# Editing an antibody Fv against an Asp23/Gls24 family protein

The target is an Asp23/Gls24 family envelope stress response protein from Lactobacillales.

Target sequence: MADKIEAYKHNQVQATGAIEIAPQVIENIAAATALQSKGVRAIKRANKTIQDVFQRDAGVILYQNDRNEMVLDMSVELYFGTAVIAVAQNIQSQVIDQVKYMTDITIDVVNVHVTNLYMEKASK

Starting Fv, numbered sequentially along each chain: VH: EVQLVQSGAEVKKPGASVKVSCKASGYTFILDSMHWVRQAPGQGLEWIGGIGGYSGKAIYRRKFQGRVTMTADTSTSTVYMELSSLRSEDTAVYYCARLLLHRLDYWGQGTLVTVSS VL: DVQVTQSPSSLSASVGDRVTITCRSSQSALEYYGKSALSWYLHKPGKAPQLLIYEASTRASGVPDRFSGSGSGTDFTLTISSLQPEDFATYYCMQIGIETLTFGQGTKVEIK

Modelled complex:
Amino acid sequence: MADKIEAYKHNQVQATGAIEIAPQVIENIAAATALQSKGVRAIKRANKTIQDVFQRDAGVILYQNDRNEMVLDMSVELYFGTAVIAVAQNIQSQVIDQVKYMTDITIDVVNVHVTNLYMEKASK
Amino acid sequence: EVQLVQSGAEVKKPGASVKVSCKASGYTFILDSMHWVRQAPGQGLEWIGGIGGYSGKAIYRRKFQGRVTMTADTSTSTVYMELSSLRSEDTAVYYCARLLLHRLDYWGQGTLVTVSS
Amino acid sequence: DVQVTQSPSSLSASVGDRVTITCRSSQSALEYYGKSALSWYLHKPGKAPQLLIYEASTRASGVPDRFSGSGSGTDFTLTISSLQPEDFATYYCMQIGIETLTFGQGTKVEIK
């Protein structure tokens, strides 16, 4: 677990150089994965933080907690009528799998915050 | 283990500049922002500004706007703070501290900057 | 500009005393998923400041449970339930705004 904290410097490729993965790449993978889930309307945070000044406001924040776990905090808006818990749990598992597949980085915790339920107006 | 190691004490004359470094180790430097806080003799803690580890974007307290510049070198995991046009009231201990979400959880050992004629 | 005022500015106390320090802000603290962006620090001369409490009420790792925090909005409190010899220090609250960090002026806790 702690050995993965250095994943942004990703491996010691001593013969061909180093590979570095920017934090926003992981956040973007998480956001794109969640947006592909049925019932997800948008990925955005309801409240601003000082982090917004330093990074894009993508609705996903990657950080390392006190236990040295890699954590993604995600804010999602769902369509009204969505099975909220089931969709949130699916997002958690798919985000962990996709980040691992694309980057070989292990995400330990995915917190899904359902911040809004969107009601579409009836249309023809 | 997280460590923030700052450069050594400086003695400067009024009107000069000082550049203090803060080298980070033991965590993923680019995930967080690094902030500078000072304490002048007999005074409280005062936030100067902060810089994003990856973006290199800095924000400064208005009081210091125009006199302070912060930079980050991701290859060495080091942040620099340069304060120009020094005055005697800039005499203080300067700390770097990591901001993890909403807390300054790790602090450097402090760098004494003395401004005297 | 955000103004953060601590009360009292100083106090004298004995080992074993209950100490209460308040932090009042001119603007409500930002919230991150329901947690207030307000933290408390301990500072002794010659040492770096030490985080005690964050998100108003969460103890940092290694901080004894005699330290507790509470409050929301503009009003926050740090309580030391039974003061120990190592607790004589200056205490600061810090509030995070959108583009600013603001410390209170500090509360010096001295031995009686």

All structures and outcomes here are a model's predictions, unverified by measurement.

## 1. Heavy Asp32Phe

Our model estimates that heavy Asp32Phe boosts binding. In CDR-H1, the aspartate has no steady partner, whereas the phenylalanine ring rests against target Gln64. This added packing may explain the gain, although target Asp66 also loses both a salt bridge to heavy Arg103 and an unfavorable approach to heavy Asp105. The variant becomes the baseline.

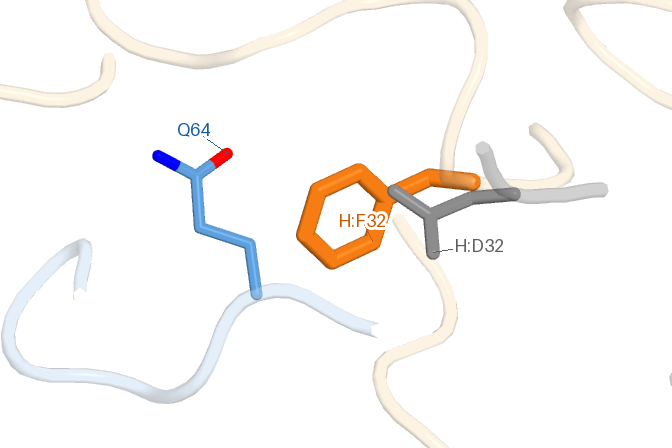
Heavy Asp32Phe beside target Gln64, with the old side chain gray, the new one orange and the target blue. Each close-up shows one of several predicted models, with close polar atoms joined by dashes; the text goes by what most predictions agree on, which may be fewer bonds.

## 2. Light Tyr33Gln and Gly97Ile

For light Tyr33Gln with Gly97Ile, the predicted direction of binding is downward. The CDR-L1 tyrosine lies against target Asp73 and His113 and hydrogen-bonds to target Ser75, while glutamine engages only the histidine. The CDR-L3 isoleucine finds no lasting contact. Losing the broad ring plausibly hurts, but neither edit is isolated, and both are dropped.

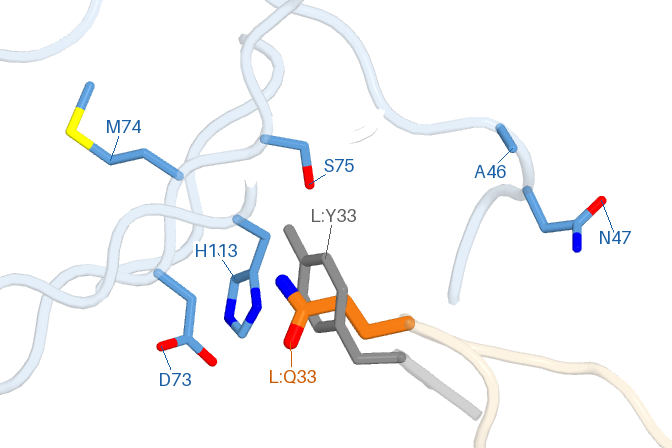
Light Tyr33Gln near target Asp73, Ser75 and His113.

## 3. Heavy Ile30Thr and light Ala37Leu

In the modelled complex, heavy Ile30Thr with light Ala37Leu is an affinity-enhancing change. Threonine loosens a CDR-H1 contact with target Pro23, but the CDR-L1 leucine reaches target Thr49, which alanine does not. Heavy His102 also gains a hydrogen bond to that residue. Better coverage there may outweigh the loss, and both edits join the baseline.

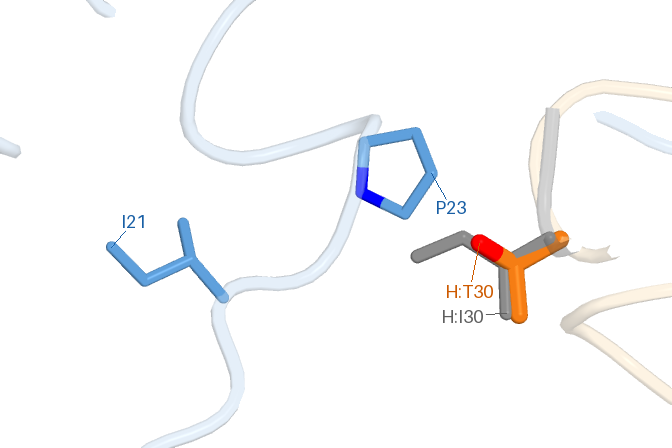
Heavy Ile30Thr near target Ile21 and Pro23.

## 4. Heavy Leu31Trp and light Leu30Glu

Our model suggests that heavy Leu31Trp with light Leu30Glu severely hinders recognition. The CDR-H1 tryptophan keeps leucine's contacts with target Pro23, Leu62 and Met70, adding target Ile26 and a hydrogen bond to the target's Ile21 backbone. The CDR-L1 glutamate lets go of target Thr49. Crowding by the ring or a poorly placed charge could cancel the extra contacts. Neither edit is kept.

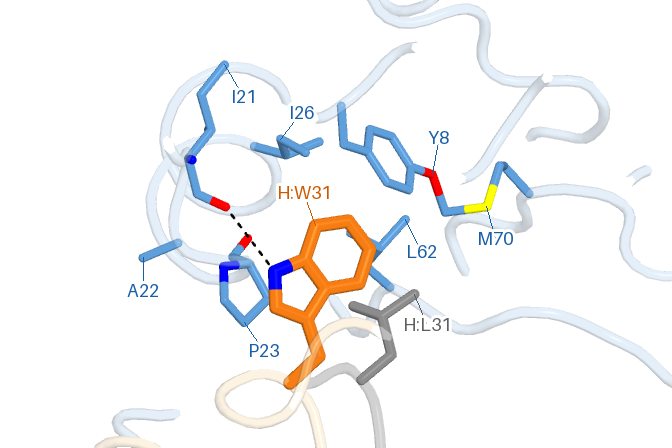
Heavy Leu31Trp among target Ile21, Pro23, Ile26, Leu62 and Met70.

## 5. Heavy Leu99Phe and His102Ala

The variant with heavy Leu99Phe and His102Ala shows essentially unchanged predicted binding. In CDR-H3, phenylalanine firms up a glancing contact with target Ile50, while alanine gives up histidine's hydrogen bond and packing with target Thr49. These effects may offset each other. The baseline stands.

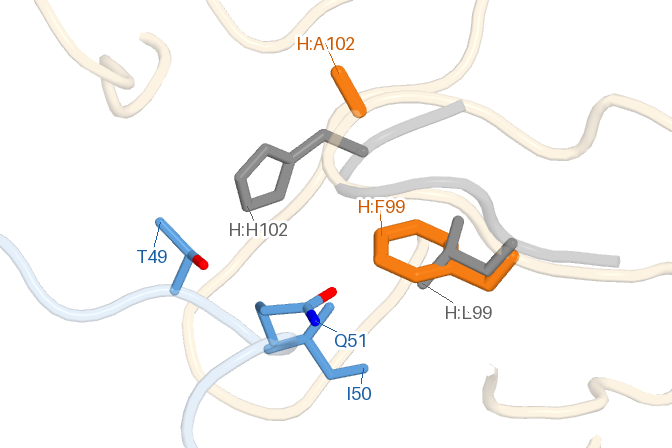
Heavy Leu99Phe and His102Ala beside target Thr49, Ile50 and Gln51.

## 6. Light Leu30Arg and Glu99Trp

Against the baseline, light Leu30Arg with Glu99Trp roughly ties on computed affinity. Arginine trades contact with target Thr49 for a hydrogen bond to the target's Lys48 backbone, and the CDR-L3 tryptophan settles against target Val53. Hydrogen bonds to target Ser75 and Ile50 disappear elsewhere, perhaps balancing the gains. The pair is set aside.

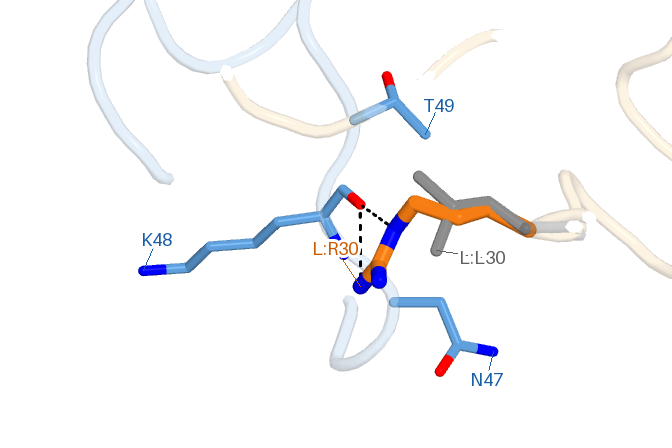
Light Leu30Arg near target Asn47, Lys48 and Thr49.

## 7. Heavy Tyr54Asn

Our model estimates that heavy Tyr54Asn leaves binding about the same. The CDR-H2 tyrosine covers target Ala22 and Pro23, while asparagine keeps the proline contact and hydrogen-bonds to target Gln24. A small polar group can apparently stand in for the ring. The baseline retains tyrosine.

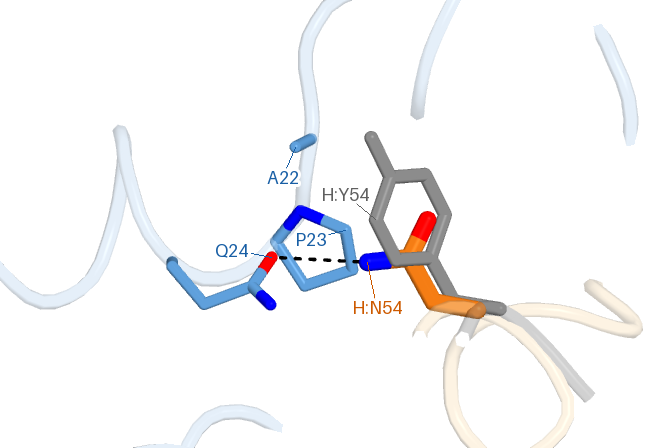
Heavy Tyr54Asn beside target Ala22, Pro23 and Gln24.

## 8. Light Ile98Leu

For light Ile98Leu, predicted binding moves in no clear direction. At this CDR-L3 position, either residue touches target Lys48 and forms a backbone-to-backbone hydrogen bond with target Ile50. That bond needs no particular side chain, which probably explains the tolerance. Isoleucine stays.

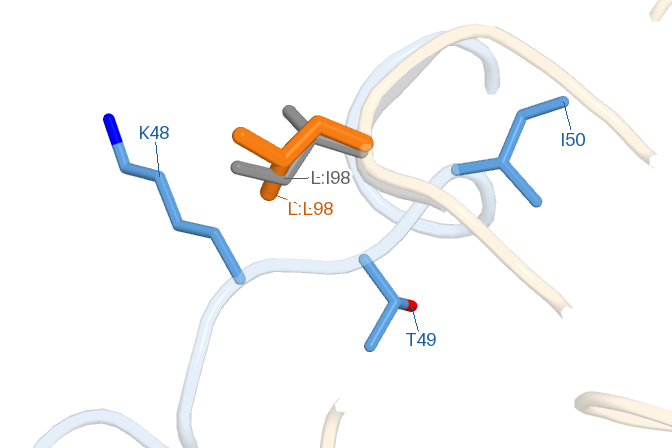
Light Ile98Leu beside target Lys48, Thr49 and Ile50.

## 9. Heavy His35Tyr and Tyr54Phe

In the modelled complex, heavy His35Tyr with Tyr54Phe is an affinity-reducing change. The CDR-H1 histidine sits against target Phe54, but the larger tyrosine meets target Ile50 instead. The new heavy phenylalanine preserves the contacts with target Ala22 and Pro23, making the histidine's loss the likelier, though unproven, cause. The baseline holds.

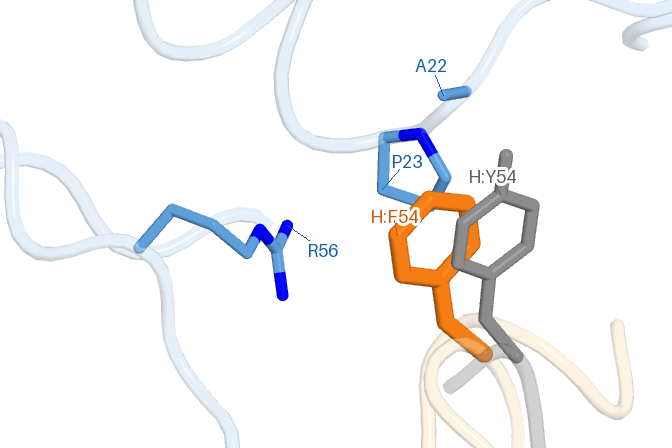
Heavy Tyr54Phe near target Ala22, Pro23 and Arg56.

## 10. Light Leu30Ser

Our model suggests that light Leu30Ser has little effect on recognition. The short serine loses leucine's contact with target Thr49, and heavy His102 loses its hydrogen bond there. Either these are dispensable or new contacts compensate, including a hydrogen bond from the heavy Leu101 backbone to target Gln51. The edit is not carried forward.

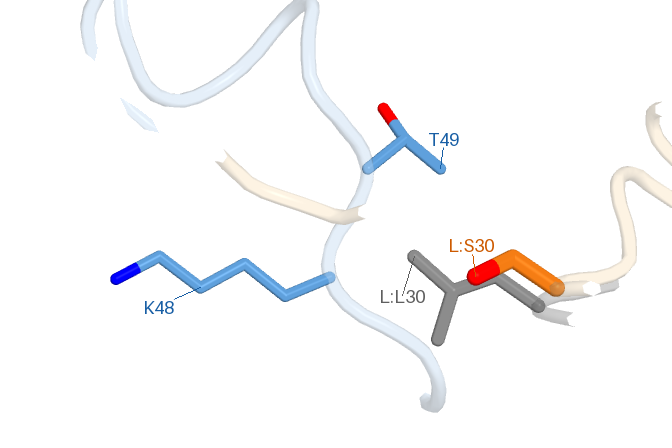
Light Leu30Ser near target Lys48 and Thr49.

## 11. Heavy Leu101Asp and light Leu101Lys

The variant with heavy Leu101Asp and light Leu101Lys shows far poorer predicted binding. In the baseline, the CDR-H3 leucine meets target Tyr63 and the CDR-L3 leucine meets target Ile50. The model cannot place the variant reliably, so its contacts are unknown. Burying charges against these largely nonpolar side chains is probably costly. Both edits are discarded.

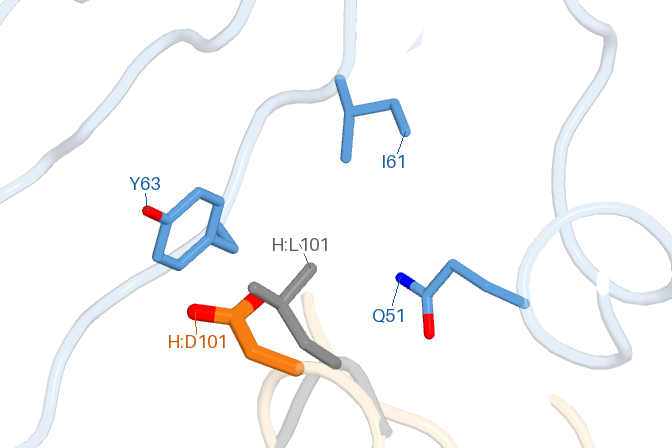
Heavy Leu101Asp, laid onto the earlier design's pose, near target Gln51, Ile61 and Tyr63.

## 12. Heavy Tyr27Trp and light Leu37Pro

Against the baseline, heavy Tyr27Trp with light Leu37Pro loses heavily on computed affinity. Either CDR-H1 ring only grazes the target around Gln64. Proline gives up leucine's contact with target Thr49, and heavy His102 disengages too. Because proline constrains the backbone, it may also distort CDR-L1, though tryptophan could share the blame. The baseline is unchanged.

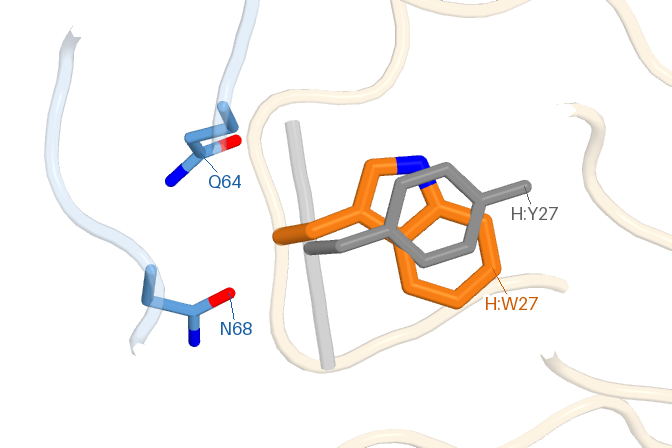
Heavy Tyr27Trp near target Gln64 and Asn68.

## 13. Heavy Leu31Asn

Our model estimates that heavy Leu31Asn sharply diminishes binding. Asparagine still touches target Pro23 but loses target Leu62 and Met70. It is close to leucine in size yet polar, so this lone edit suggests that the patch needs a hydrophobic partner. New CDR-H3 contacts do not make up the loss, and leucine stays.

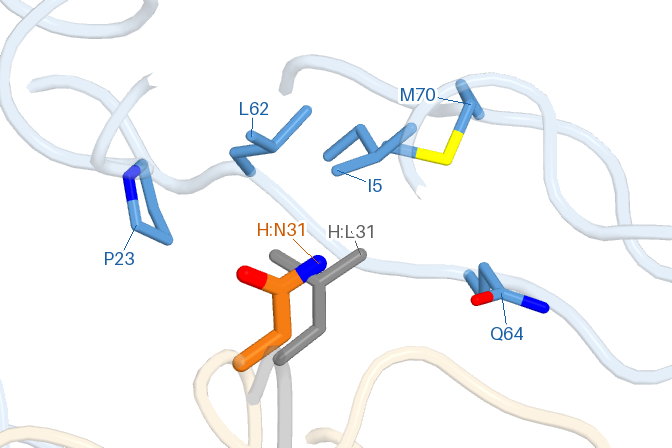
Heavy Leu31Asn among target Pro23, Leu62 and Met70.

## 14. Heavy Ile59Leu

For heavy Ile59Leu, predicted binding is about level. The CDR-H2 leucine keeps isoleucine's contacts with target Val53 and Phe54 and adds target Ile50, which loses its backbone hydrogen bond to light Ile98. Either isomer seems to suit this nonpolar surface. The baseline keeps isoleucine.

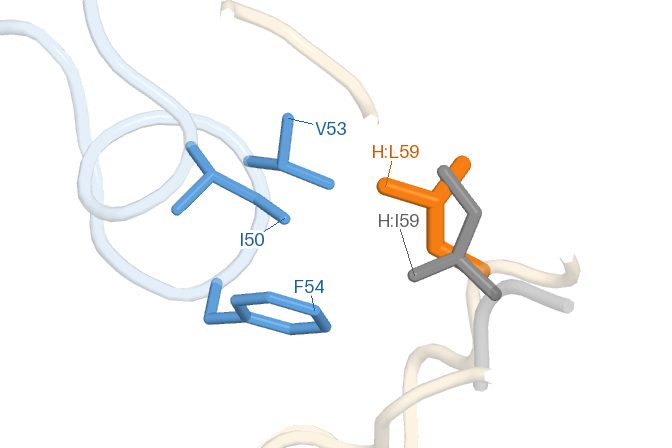
Heavy Ile59Leu beside target Ile50, Val53 and Phe54.

## 15. Heavy Leu31Asp and His35Trp

For the modelled complex, heavy Leu31Asp with His35Trp is a strongly affinity-reducing change. The original residues touch the target's Pro23, Leu62 and Met70 patch and its Phe54, respectively, but no dependable arrangement emerges for the variant. Charge on a hydrophobic patch and excess bulk would fit variants 13 and 9, though their shares cannot be separated. Neither edit is kept.

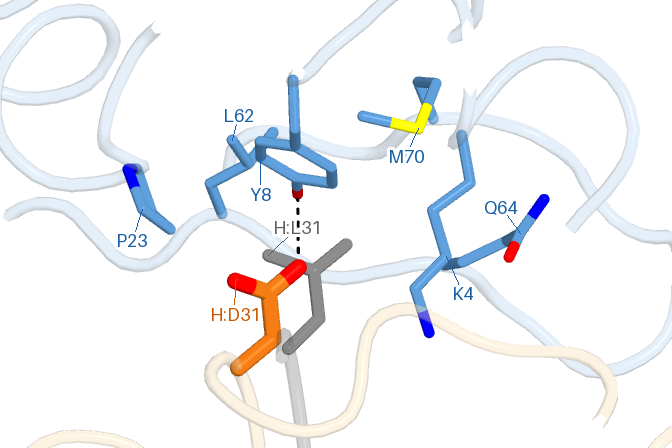
Heavy Leu31Asp with target Pro23, Leu62 and Met70.

## 16. Heavy Ser55Asn and light Tyr32Asp

Our model suggests that heavy Ser55Asn with light Tyr32Asp enhances recognition. The CDR-L1 tyrosine touches target Ala46 and Ile61 and hydrogen-bonds to target Asp73. Aspartate instead forms a salt bridge with target Arg45 and rests against target Thr49, which heavy His102 releases. In CDR-H2, asparagine sheds serine's faint contact with target Phe54, while elsewhere heavy Leu31 gains target Tyr63 and Gln64. The charge pair is a plausible source of the gain, but it is not tested alone. Both edits are kept.

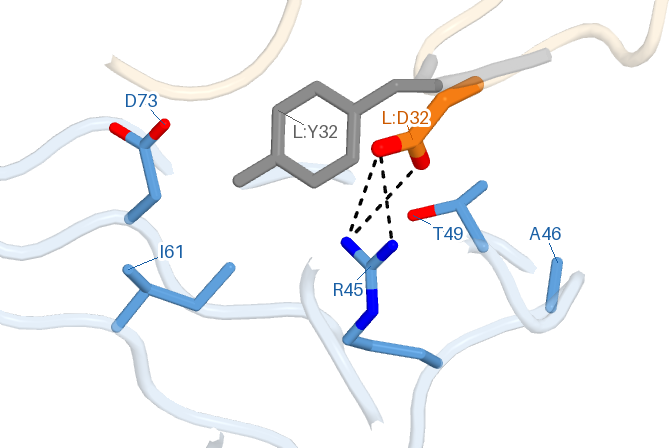
Light Tyr32Asp among target Arg45, Ala46, Thr49, Ile61 and Asp73.

## What the predictions favor

Variant 16 is the overall best, with far better predicted binding than the start. It carries heavy Ile30Thr, Asp32Phe and Ser55Asn, and light Tyr32Asp and Ala37Leu.

Final Fv: VH: EVQLVQSGAEVKKPGASVKVSCKASGYTFTLFSMHWVRQAPGQGLEWIGGIGGYNGKAIYRRKFQGRVTMTADTSTSTVYMELSSLRSEDTAVYYCARLLLHRLDYWGQGTLVTVSS VL: DVQVTQSPSSLSASVGDRVTITCRSSQSALEDYGKSLLSWYLHKPGKAPQLLIYEASTRASGVPDRFSGSGSGTDFTLTISSLQPEDFATYYCMQIGIETLTFGQGTKVEIK

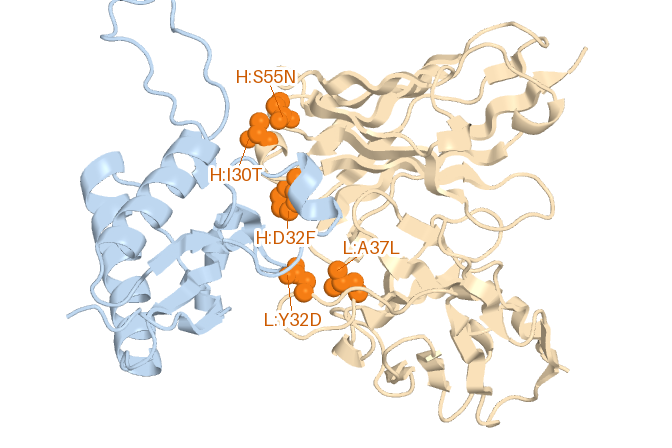
The final complex, with the target pale blue, the binder pale orange and side chains that differ from the start as orange spheres.

The predictions most clearly favor a medium-sized hydrophobic residue at heavy 31, facing target Pro23, Leu62 and Met70, and an aromatic ring at heavy 32, against target Tyr63 and Gln64. On the weaker evidence of paired edits, they favor an acid at light 32 for target Arg45, leucine at light 37 for target Thr49, tyrosine at light 33 for target Asp73 and His113, and histidine at heavy 35 for target Phe54. Leucines at heavy 101 and light 101 likewise appear to suit target Tyr63 and Ile50.

Heavy 54 and light 30 tolerate small polar residues, and heavy 59 and light 98 accept leucine, all without predicted gain. The predictions argue against a polar residue at heavy 31 and, less certainly, against extra bulk at heavy 31 or 35, charges at heavy and light 101, and proline at light 37.